How does a binder grip a surface where oily and aromatic side chains lie among charged ones? Covering nonpolar groups is favorable, but burying polar groups costs energy unless they find new partners. Here the target is a cupin from Burkholderiales, and the binder is a nanobody.

Target sequence: MNMIKKSWTDLSAESISEEAIRALHRPQENFKIYVNTYEAGASVPAKAGHAFVLYVLAGSCKISGDGKEVALSAAEWISLEKGAYTFDVVGNEDLKLVKVFSLS

Starting nanobody: EVQLVESGGGLVQPGGSLRLSCTTSTSILSLVLLGWYRQAPGKQRELVASIMFFGEIDYADSMKGRFTISRDNARNTVFLEMNNLTTEDTAVYYCNALKLLRGNTLTDYWGQGTQVTVSS

Folding the sequences together gives this model.
């Protein structure tokens, strides 16, 4: 598993937004999109049955899985394989995420 | 705004191989999708292969196993490796890119095309 984060600023000069993320994942019927907010200090276990793309809209987190970890902050994104993860909210700001799963 | 320049086309015998290249005028990290289309005489342009910014690859069914799309981020280049070519693969091959512009508008860019001819 390769946990290499990317920046939204590579893709767009405009701020990251749920609307822009939905515009990139087309046709929309092929994707399932979740928007989640977690309070500062939360530690959230998650199991993904499919590969997904994760975007941070606000706040910061550490993602741990399969003995590896990566830190993301607002306007960063990453493509992740299916698996078990823990999302730890870092800092004093609530974490807002968008997760995009391919339905094919 | 985004310029795409294809190269690597030419004449090849059936069963042969070619590698097409497409160089972009902007960082390929800024492009939502990169792909290859082709158009044979008298036919509509059709998808050959594409790669999304998050790594998902799509191949047309008839190309699976014979064609491979890849990219070199440092050189701003996307490739199409074509193997086991037949006369049905004769076409102009076009590079395509999709970019997100202001107002969440997706815009296509196209290269001028490169001719591939498979003939004995």
């Amino acid at each position: 598993m390769n946990m290499i984060k990317k920046s939204w600023t590579d893709l767009s000069a405009e701020s990251i937004s749920e609307e822009a993320i939905r515009a990139l994942h087309r046709p929309q019927e092929n994707f399932k999109i979740y928007v989640n907010t977690y309070e500062a200090g939360a530690s959230v276990p998650a199991k993904a049955g499919h590969a997904f793309v994760l975007y941070v809209l606000a706040g910061s987190c550490k993602i741990s899985g399969d003995g590896k970890e990566v830190a993301l902050s607002a306007a960063e994104w990453i493509s992740l394989e299916k698996g078990a993860y823990t999302f730890d909210v870092v800092g004093n700001e609530d974490l807002k995420l968008v997760k995009v799963f391919s339905l094919s | 705004e985004v310029q795409l320049v294809e190269s690597g086309g030419g004449l090849v015998q059936p069963g042969g191989s070619l590698r097409l290249s497409c160089t972009t005028s902007t960082s390929i990290l800024s492009l939502v999708l990169l792909g290859w289309y082709r158009q044979a005489p008298g036919k509509q342009r059709e998808l050959v292969a594409s790669i999304m910014f998050f790594g998902e690859i799509d191949y047309a069914d008839s190309m699976k196993g014979r064609f491979t799309i890849s990219r070199d981020n440092a050189r701003n280049t996307v490739f199409l490796e074509m193997n086991n070519l037949t006369t049905e693969d004769t076409a102009v091959y076009y590079c395509n890119a999709l970019k997100l512009l202001r107002g969440n508008t997706l815009t296509d860019y196209w290269g001028q095309g490169t001719q591939v001819t498979v003939s004995s």

Nothing here is measured: structures and outcomes alike come from computational prediction. Residues are numbered sequentially along each chain, not by an antibody scheme. All substitutions are in the binder, and each round is compared with the working design, the best so far.

## Round 1: Positions 100 and 104

Would you expect Leu100Phe/Asn104Pro to help this binder engage the target? No, it is predicted to hinder engagement severely.

In CDR3, Leu100 rests against target Trp8 and Leu24, and Asn104 against target Ala20. The variant cannot be placed reliably. The ring may crowd its neighbors, or proline may distort the loop.

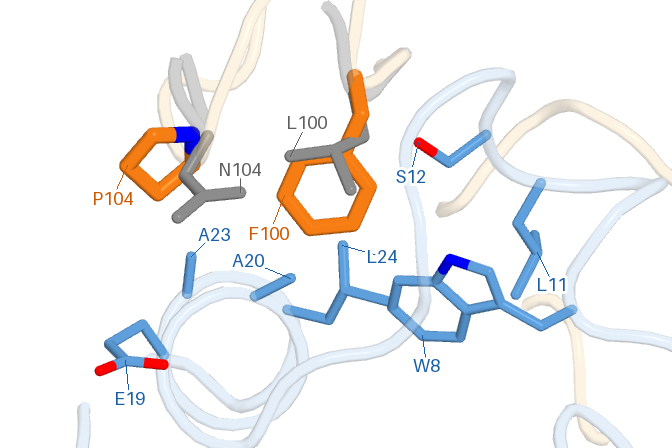
Leu100Phe/Asn104Pro overlaid on the earlier pose, with old side chains gray, new ones orange and target residues, including Trp8, Ala20 and Leu24, blue. The close-ups each come from a single predicted structure, whose polar contacts are dashed; the text follows the consensus of the predictions, so the two can differ.

## Round 2: Positions 29 and 54

Quick check on Leu29Glu/Phe54Trp: gain, loss, or wash? A large predicted loss.

Phe54 fits against target His25, Phe31, Val53 and Trp77, while Leu29 grazes target Asp10 and Leu11. No convincing complex emerges afterward. Tryptophan may be too bulky, or glutamate may repel Asp10.

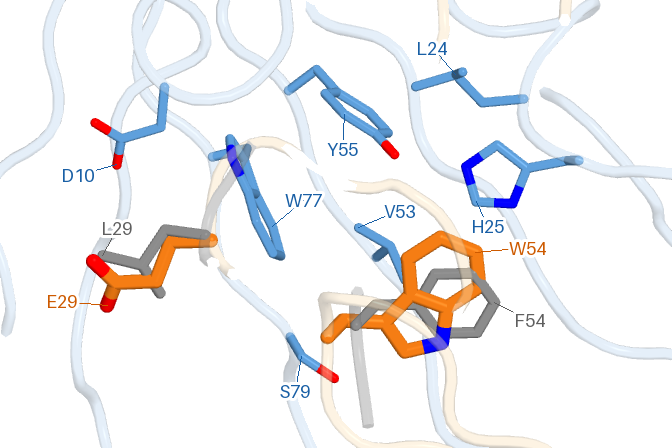
Leu29Glu/Phe54Trp overlaid on the earlier pose, near target Asp10, His25 and Trp77.

## Round 3: Positions 54 and 56

How does Phe54Tyr/Glu56Lys change binding? It boosts predicted binding, and both substitutions carry forward.

Tyr54 keeps target His25, Val53 and Trp77, but loses Phe31 and a backbone hydrogen bond to Ser79. Glu56's hydrogen bond to target Ser102 gives way to a faint lysine contact. These contacts do not explain the gain.

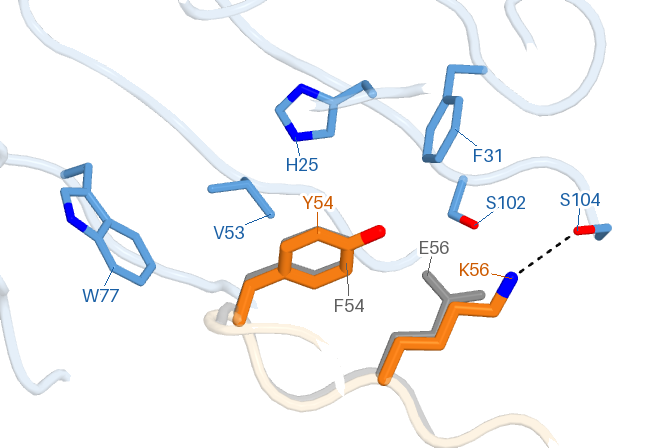
Phe54Tyr/Glu56Lys with target His25, Trp77 and Ser102.

## Round 4: Positions 54, 100 and 106

Should Tyr54Trp/Leu100Met/Leu106Tyr help engagement? No, it is expected to hinder it.

Trp54 regains target Phe31 and the Ser79 bond, Met100 adds target Ser12, and Tyr106 hydrogen-bonds to the target's Ala23 backbone. However, binder Arg71 now approaches target Lys6. Repulsion or strain may outweigh the added contacts.

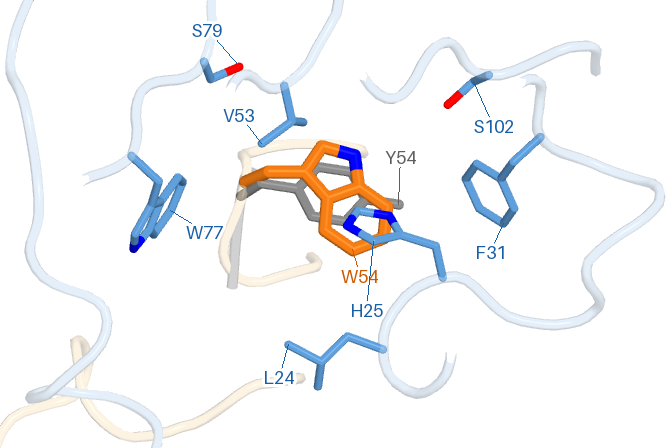
Tyr54Trp with target His25, Phe31 and Trp77.

## Round 5: Positions 100 and 106

Is Leu100Pro/Leu106Thr a gain, loss, or wash? A heavy computed loss.

Leu100 covers target Trp8 and Leu24, and Leu106 skims target Ala23 and Leu24. Without them, the binder's placement is uncertain. Both replacements offer less nonpolar surface, and proline may also bend CDR3 unfavorably.

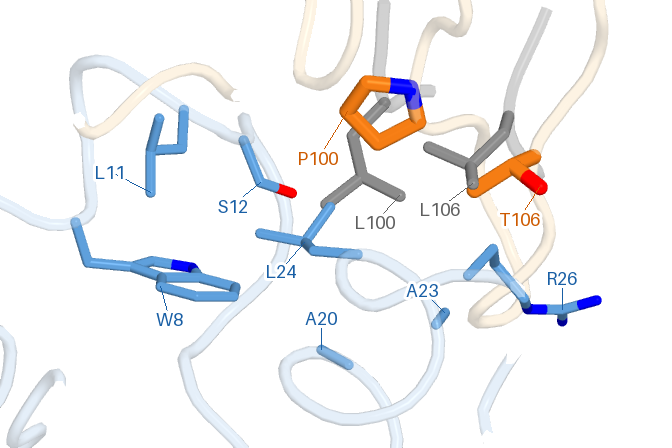
Leu100Pro/Leu106Thr with target Trp8, Ala23 and Leu24.

## Round 6: Positions 30 and 54

What does Ser30Tyr/Tyr54Phe do to binding? It erodes modelled binding.

Tyr30 leans on target Asp10, which serine only brushes, and Phe54 recovers target Phe31. The cost could lie in shielding aspartate from water or in losing the Tyr54 hydroxyl.

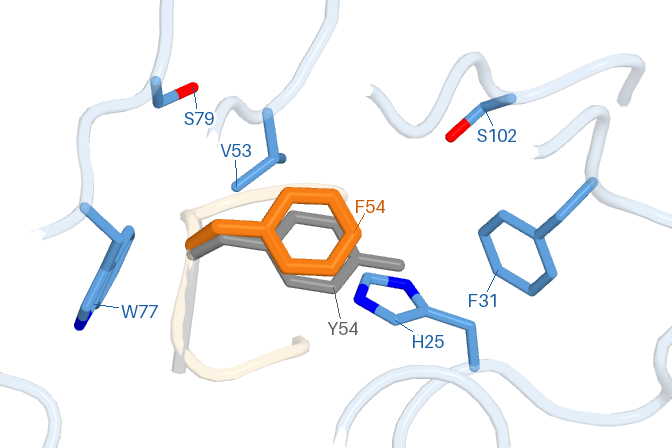
Tyr54Phe with target His25, Phe31 and Trp77.

## Round 7: Positions 29 and 101

Would you expect Leu29His/Leu101Ala to help? No, predicted engagement seems unaffected, and the working design stays.

His29, like leucine, hardly reaches target Asp10 and Leu11. Ala101 gives up only a glancing contact with target Glu14, so probably little is at stake.

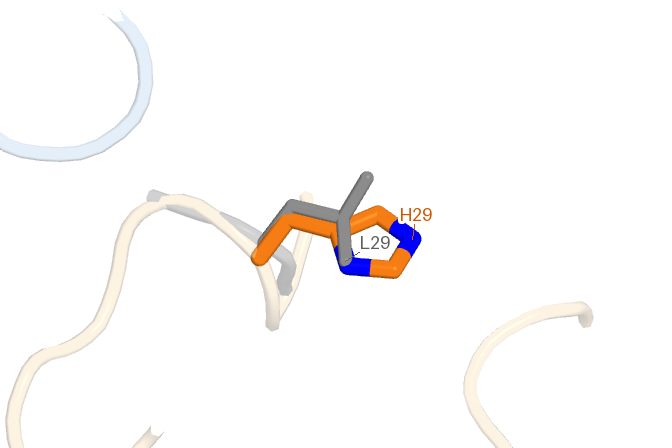
Leu29His, with no target residue near enough to draw.

## Round 8: Positions 32, 52 and 104

Gain, loss, or wash for Val32Ile/Met52Tyr/Asn104Val? A predicted wash, so none is kept.

Ile32 preserves valine's contact with target Leu24, and position 52 stays peripheral. Val104 trades target Ala20 for Glu19 and Ala23. The binder's Phe53 and Tyr54 add contacts, without net benefit.

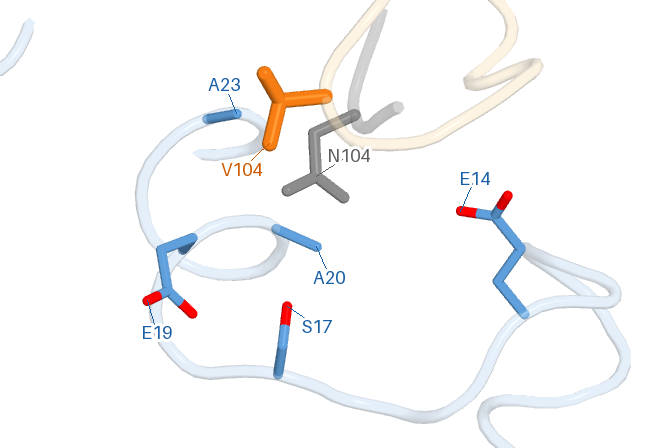
Asn104Val with target Glu19, Ala20 and Ala23.

## Round 9: Position 57

How does Ile57Ala affect binding? It weakens computed binding.

Neither side chain touches the target consistently, yet binder Tyr54 loses target His25. Ile57 may support the shape of CDR2 from behind the interface.

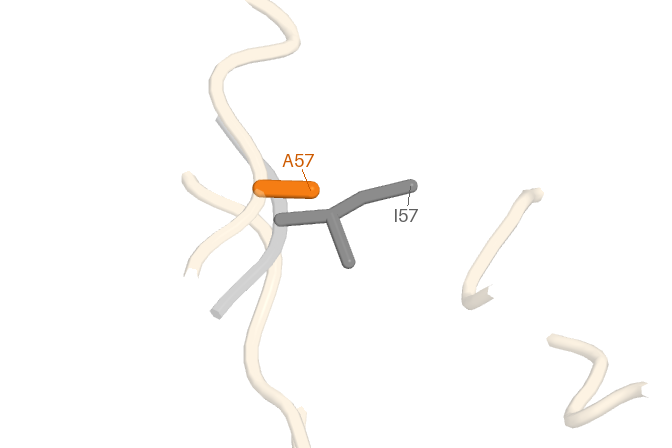
Ile57Ala, with no target residue within drawing range.

## Round 10: Position 29

Is Leu29Val likely to help engagement? Yes, it is predicted to help, and Val29 joins the working design.

Both residues merely graze target Asp10 and Leu11, so contacts offer no explanation. The smaller, beta-branched valine might settle CDR1 better.

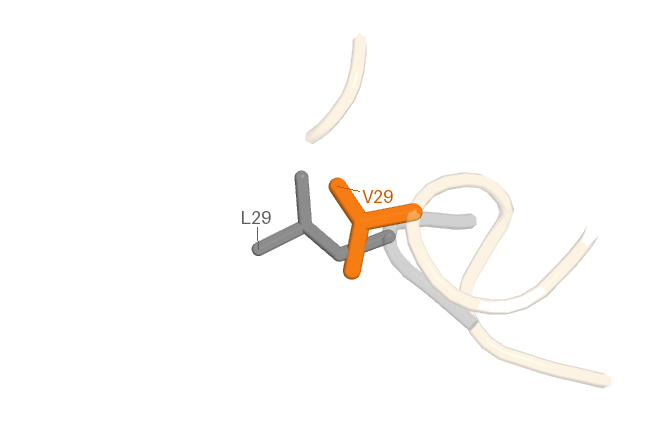
Leu29Val, with no target residue close enough to show.

## Round 11: Position 30

Quick check on Ser30Asp: gain, loss, or wash? A modelled loss.

Serine lightly touches target Asp10 and Leu11, whereas aspartate reaches only Asp10. Bringing two negative charges together is a plausible cost.

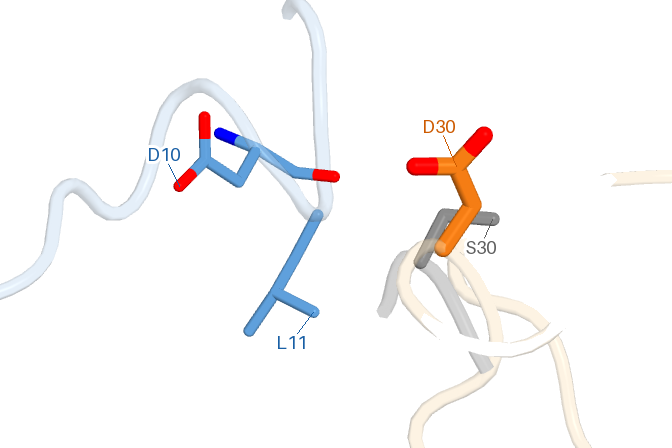
Ser30Asp with target Asp10 and Leu11.

## Round 12: Positions 103 and 104

How does Gly103Asp/Asn104Leu change binding? It sharply erodes predicted binding.

Gly103's backbone hydrogen bond to target Glu14 disappears, and position 104 shifts from target Ala20 to Ser15, Ile16 and Ser17. The loop may need glycine's flexibility, or aspartate may repel Glu14, though neither substitution is tested alone.

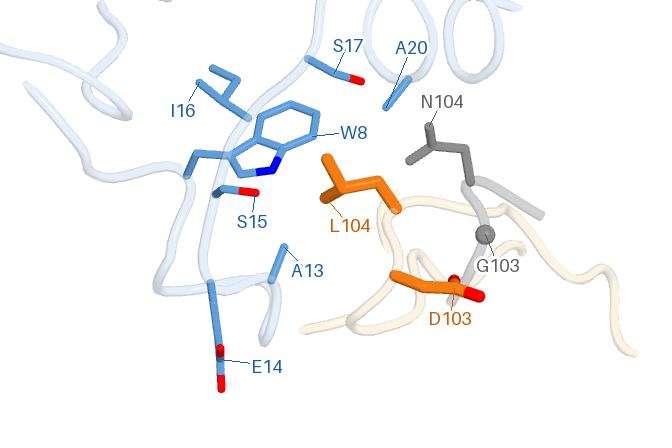
Gly103Asp/Asn104Leu with target Glu14, Ser15, Ile16 and Ser17.

## Round 13: Position 104

Would Asn104Gly help the binder engage? No, it is expected to be a major hindrance.

The side chain resting on target Ala20 is gone, and no dependable binding arrangement remains. Glycine probably both sacrifices packing and loosens the loop.

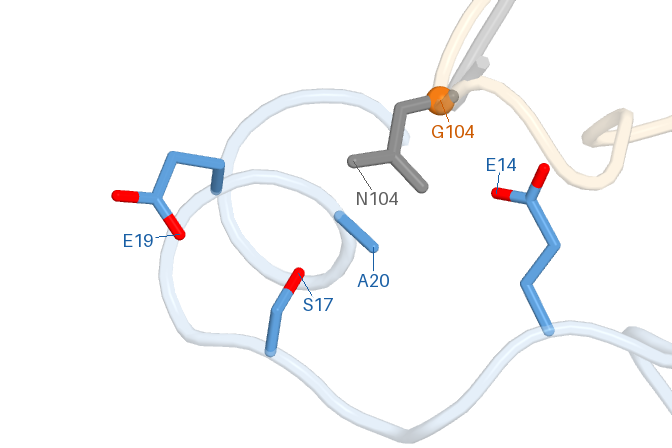
Asn104Gly overlaid on the earlier pose, near target Glu19 and Ala20.

## Round 14: Positions 56, 98 and 104

Is Lys56Gln/Leu98Tyr/Asn104Asp a gain, loss, or wash? A steep predicted loss.

Beforehand, Lys56 brushes target Ser102 and Ser104, Leu98 meets target Arg26, and Asn104 meets target Ala20. The variant's contacts are uncertain. One possible cause is placing aspartate near target Glu14 and Glu19.

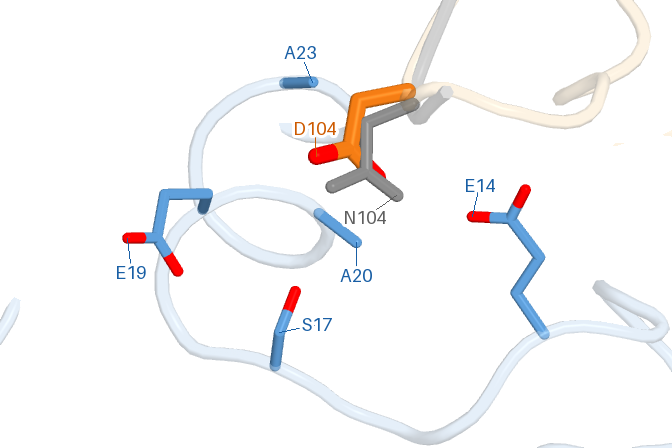
Asn104Asp with target Glu14, Glu19 and Ala20.

## Round 15: Positions 29, 53 and 108

What does Val29Asn/Phe53Leu/Asp108Trp do to binding? It greatly weakens modelled binding.

Phe53 nestles among target Leu11, Leu24, Tyr55 and Trp77, while Val29 and Asp108 are marginal. The variant finds no clear seat. The lost ring is a natural suspect, but three substitutions together cannot establish that.

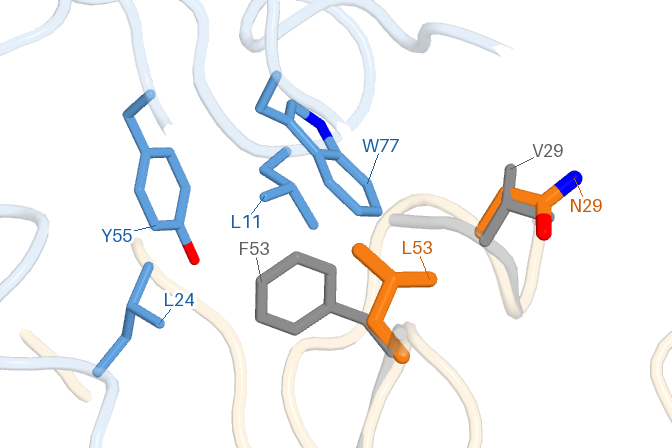
Val29Asn/Phe53Leu overlaid on the earlier pose, near target Leu11, Leu24, Tyr55 and Trp77.

## Round 16: Positions 33, 98 and 104

Would you expect Leu33Gln/Leu98Lys/Asn104Leu to help? Yes, predicted engagement improves, and all three carry forward.

Position 33 makes no stable target contact either way, and Lys98 drops leucine's contact with target Arg26. Leu104 keeps target Ala20 and adds Glu19. Better coverage of that helix may contribute, but the credit cannot be assigned. Leucine's acceptance here points toward Gly103Asp as the trouble in round 12.

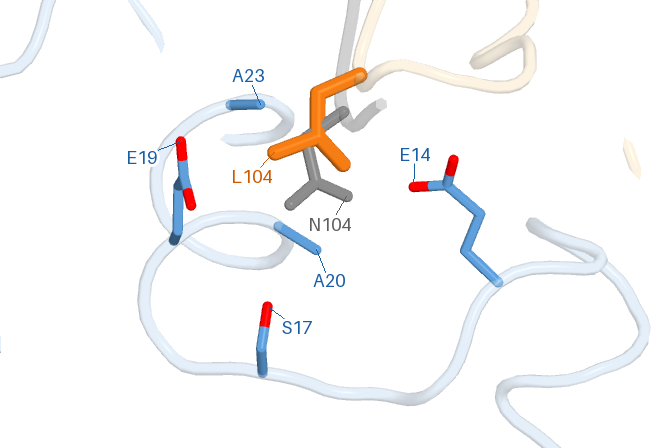
Asn104Leu with target Glu19 and Ala20.

## Round 17: Position 53

Gain, loss, or wash for Phe53Met? A large computed loss.

In the working design, Phe53 lies against target Leu11, Leu24 and Trp77. With methionine, the complex is poorly defined. A flexible chain presumably cannot replace a flat, rigid ring.

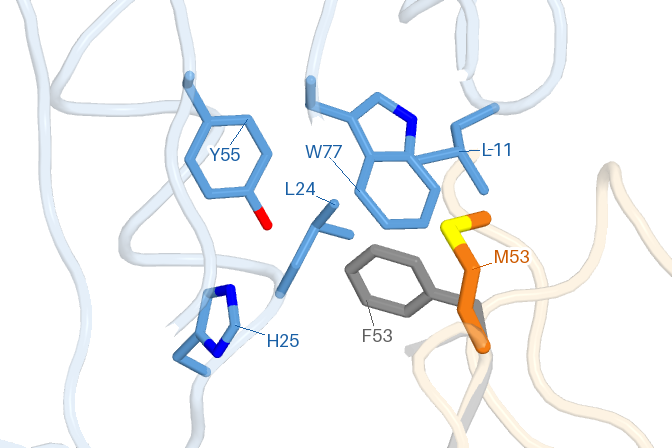
Phe53Met overlaid on the earlier pose, near target Leu11, Leu24 and Trp77.

## Round 18: Position 53

How does Phe53Leu alone change binding? It severely erodes predicted binding.

Removing the ring from target Leu11, Leu24 and Trp77 again leaves no trustworthy placement. Leucine is also hydrophobic, so shape or aromatic character appears to matter.

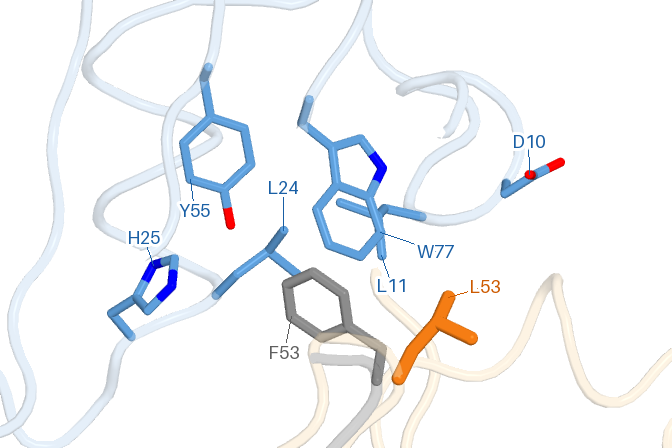
Phe53Leu with target Leu11, Leu24 and Trp77.

## Round 19: Positions 32, 53 and 104

Should Val32Ile/Phe53Trp/Leu104Lys help engagement? No, it is predicted to hinder it badly.

The new contacts cannot be resolved. Ile32 is tolerated beside target Leu24 in round 8, so suspicion falls elsewhere: tryptophan may overfill Phe53's pocket, or lysine may cover target Glu19 and Ala20 less well than leucine.

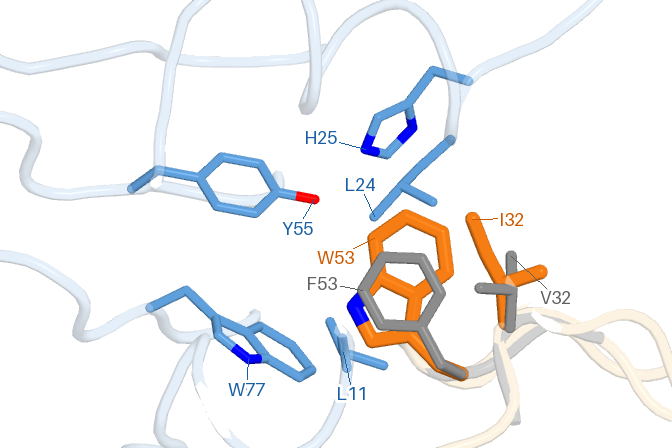
Val32Ile/Phe53Trp overlaid on the earlier pose, near target Leu11, Leu24 and Trp77.

## What this target wants

The best design carries Leu29Val/Leu33Gln/Phe54Tyr/Glu56Lys/Leu98Lys/Asn104Leu. It is predicted to bind far better than the start, with a confidently modelled interface.

Its sequence: EVQLVESGGGLVQPGGSLRLSCTTSTSIVSLVQLGWYRQAPGKQRELVASIMFYGKIDYADSMKGRFTISRDNARNTVFLEMNNLTTEDTAVYYCNAKKLLRGLTLTDYWGQGTQVTVSS

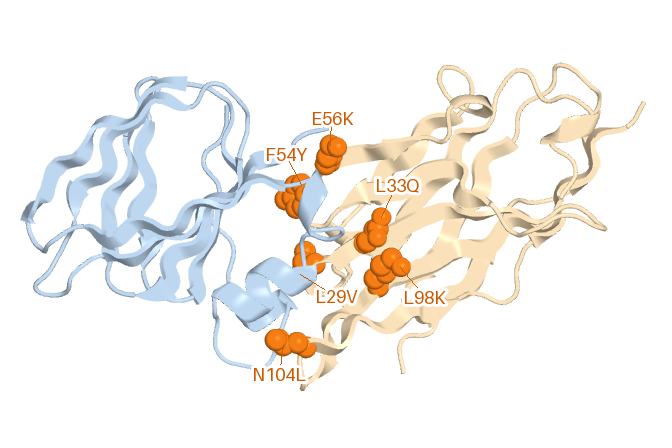
The whole final complex, with the target pale blue, the binder pale orange and substituted side chains as orange spheres.

The predictions favor an aromatic pair in CDR2: Phe53 against target Leu11, Leu24 and Trp77, and Tyr54 against target His25, Val53 and Trp77. Tyr54 is favored together with Lys56, which meets target Ser102. The nonpolar Val32 and Leu100 also cover target Leu24, with Leu100 reaching Trp8.

In CDR3, they favor Gly103, whose backbone bonds to target Glu14, and a side chain such as Leu104 along target Glu19 and Ala20. Outside this core, valine is preferred to leucine at binder position 29, and isoleucine to alanine at 57.

Single substitutions argue against methionine or leucine at 53, glycine at 104 and aspartate at 30. Combined ones suggest, less firmly, avoiding tryptophan at 53 or 54, proline at 100 or 104, and aspartate at 103 or 104, near the target's glutamates.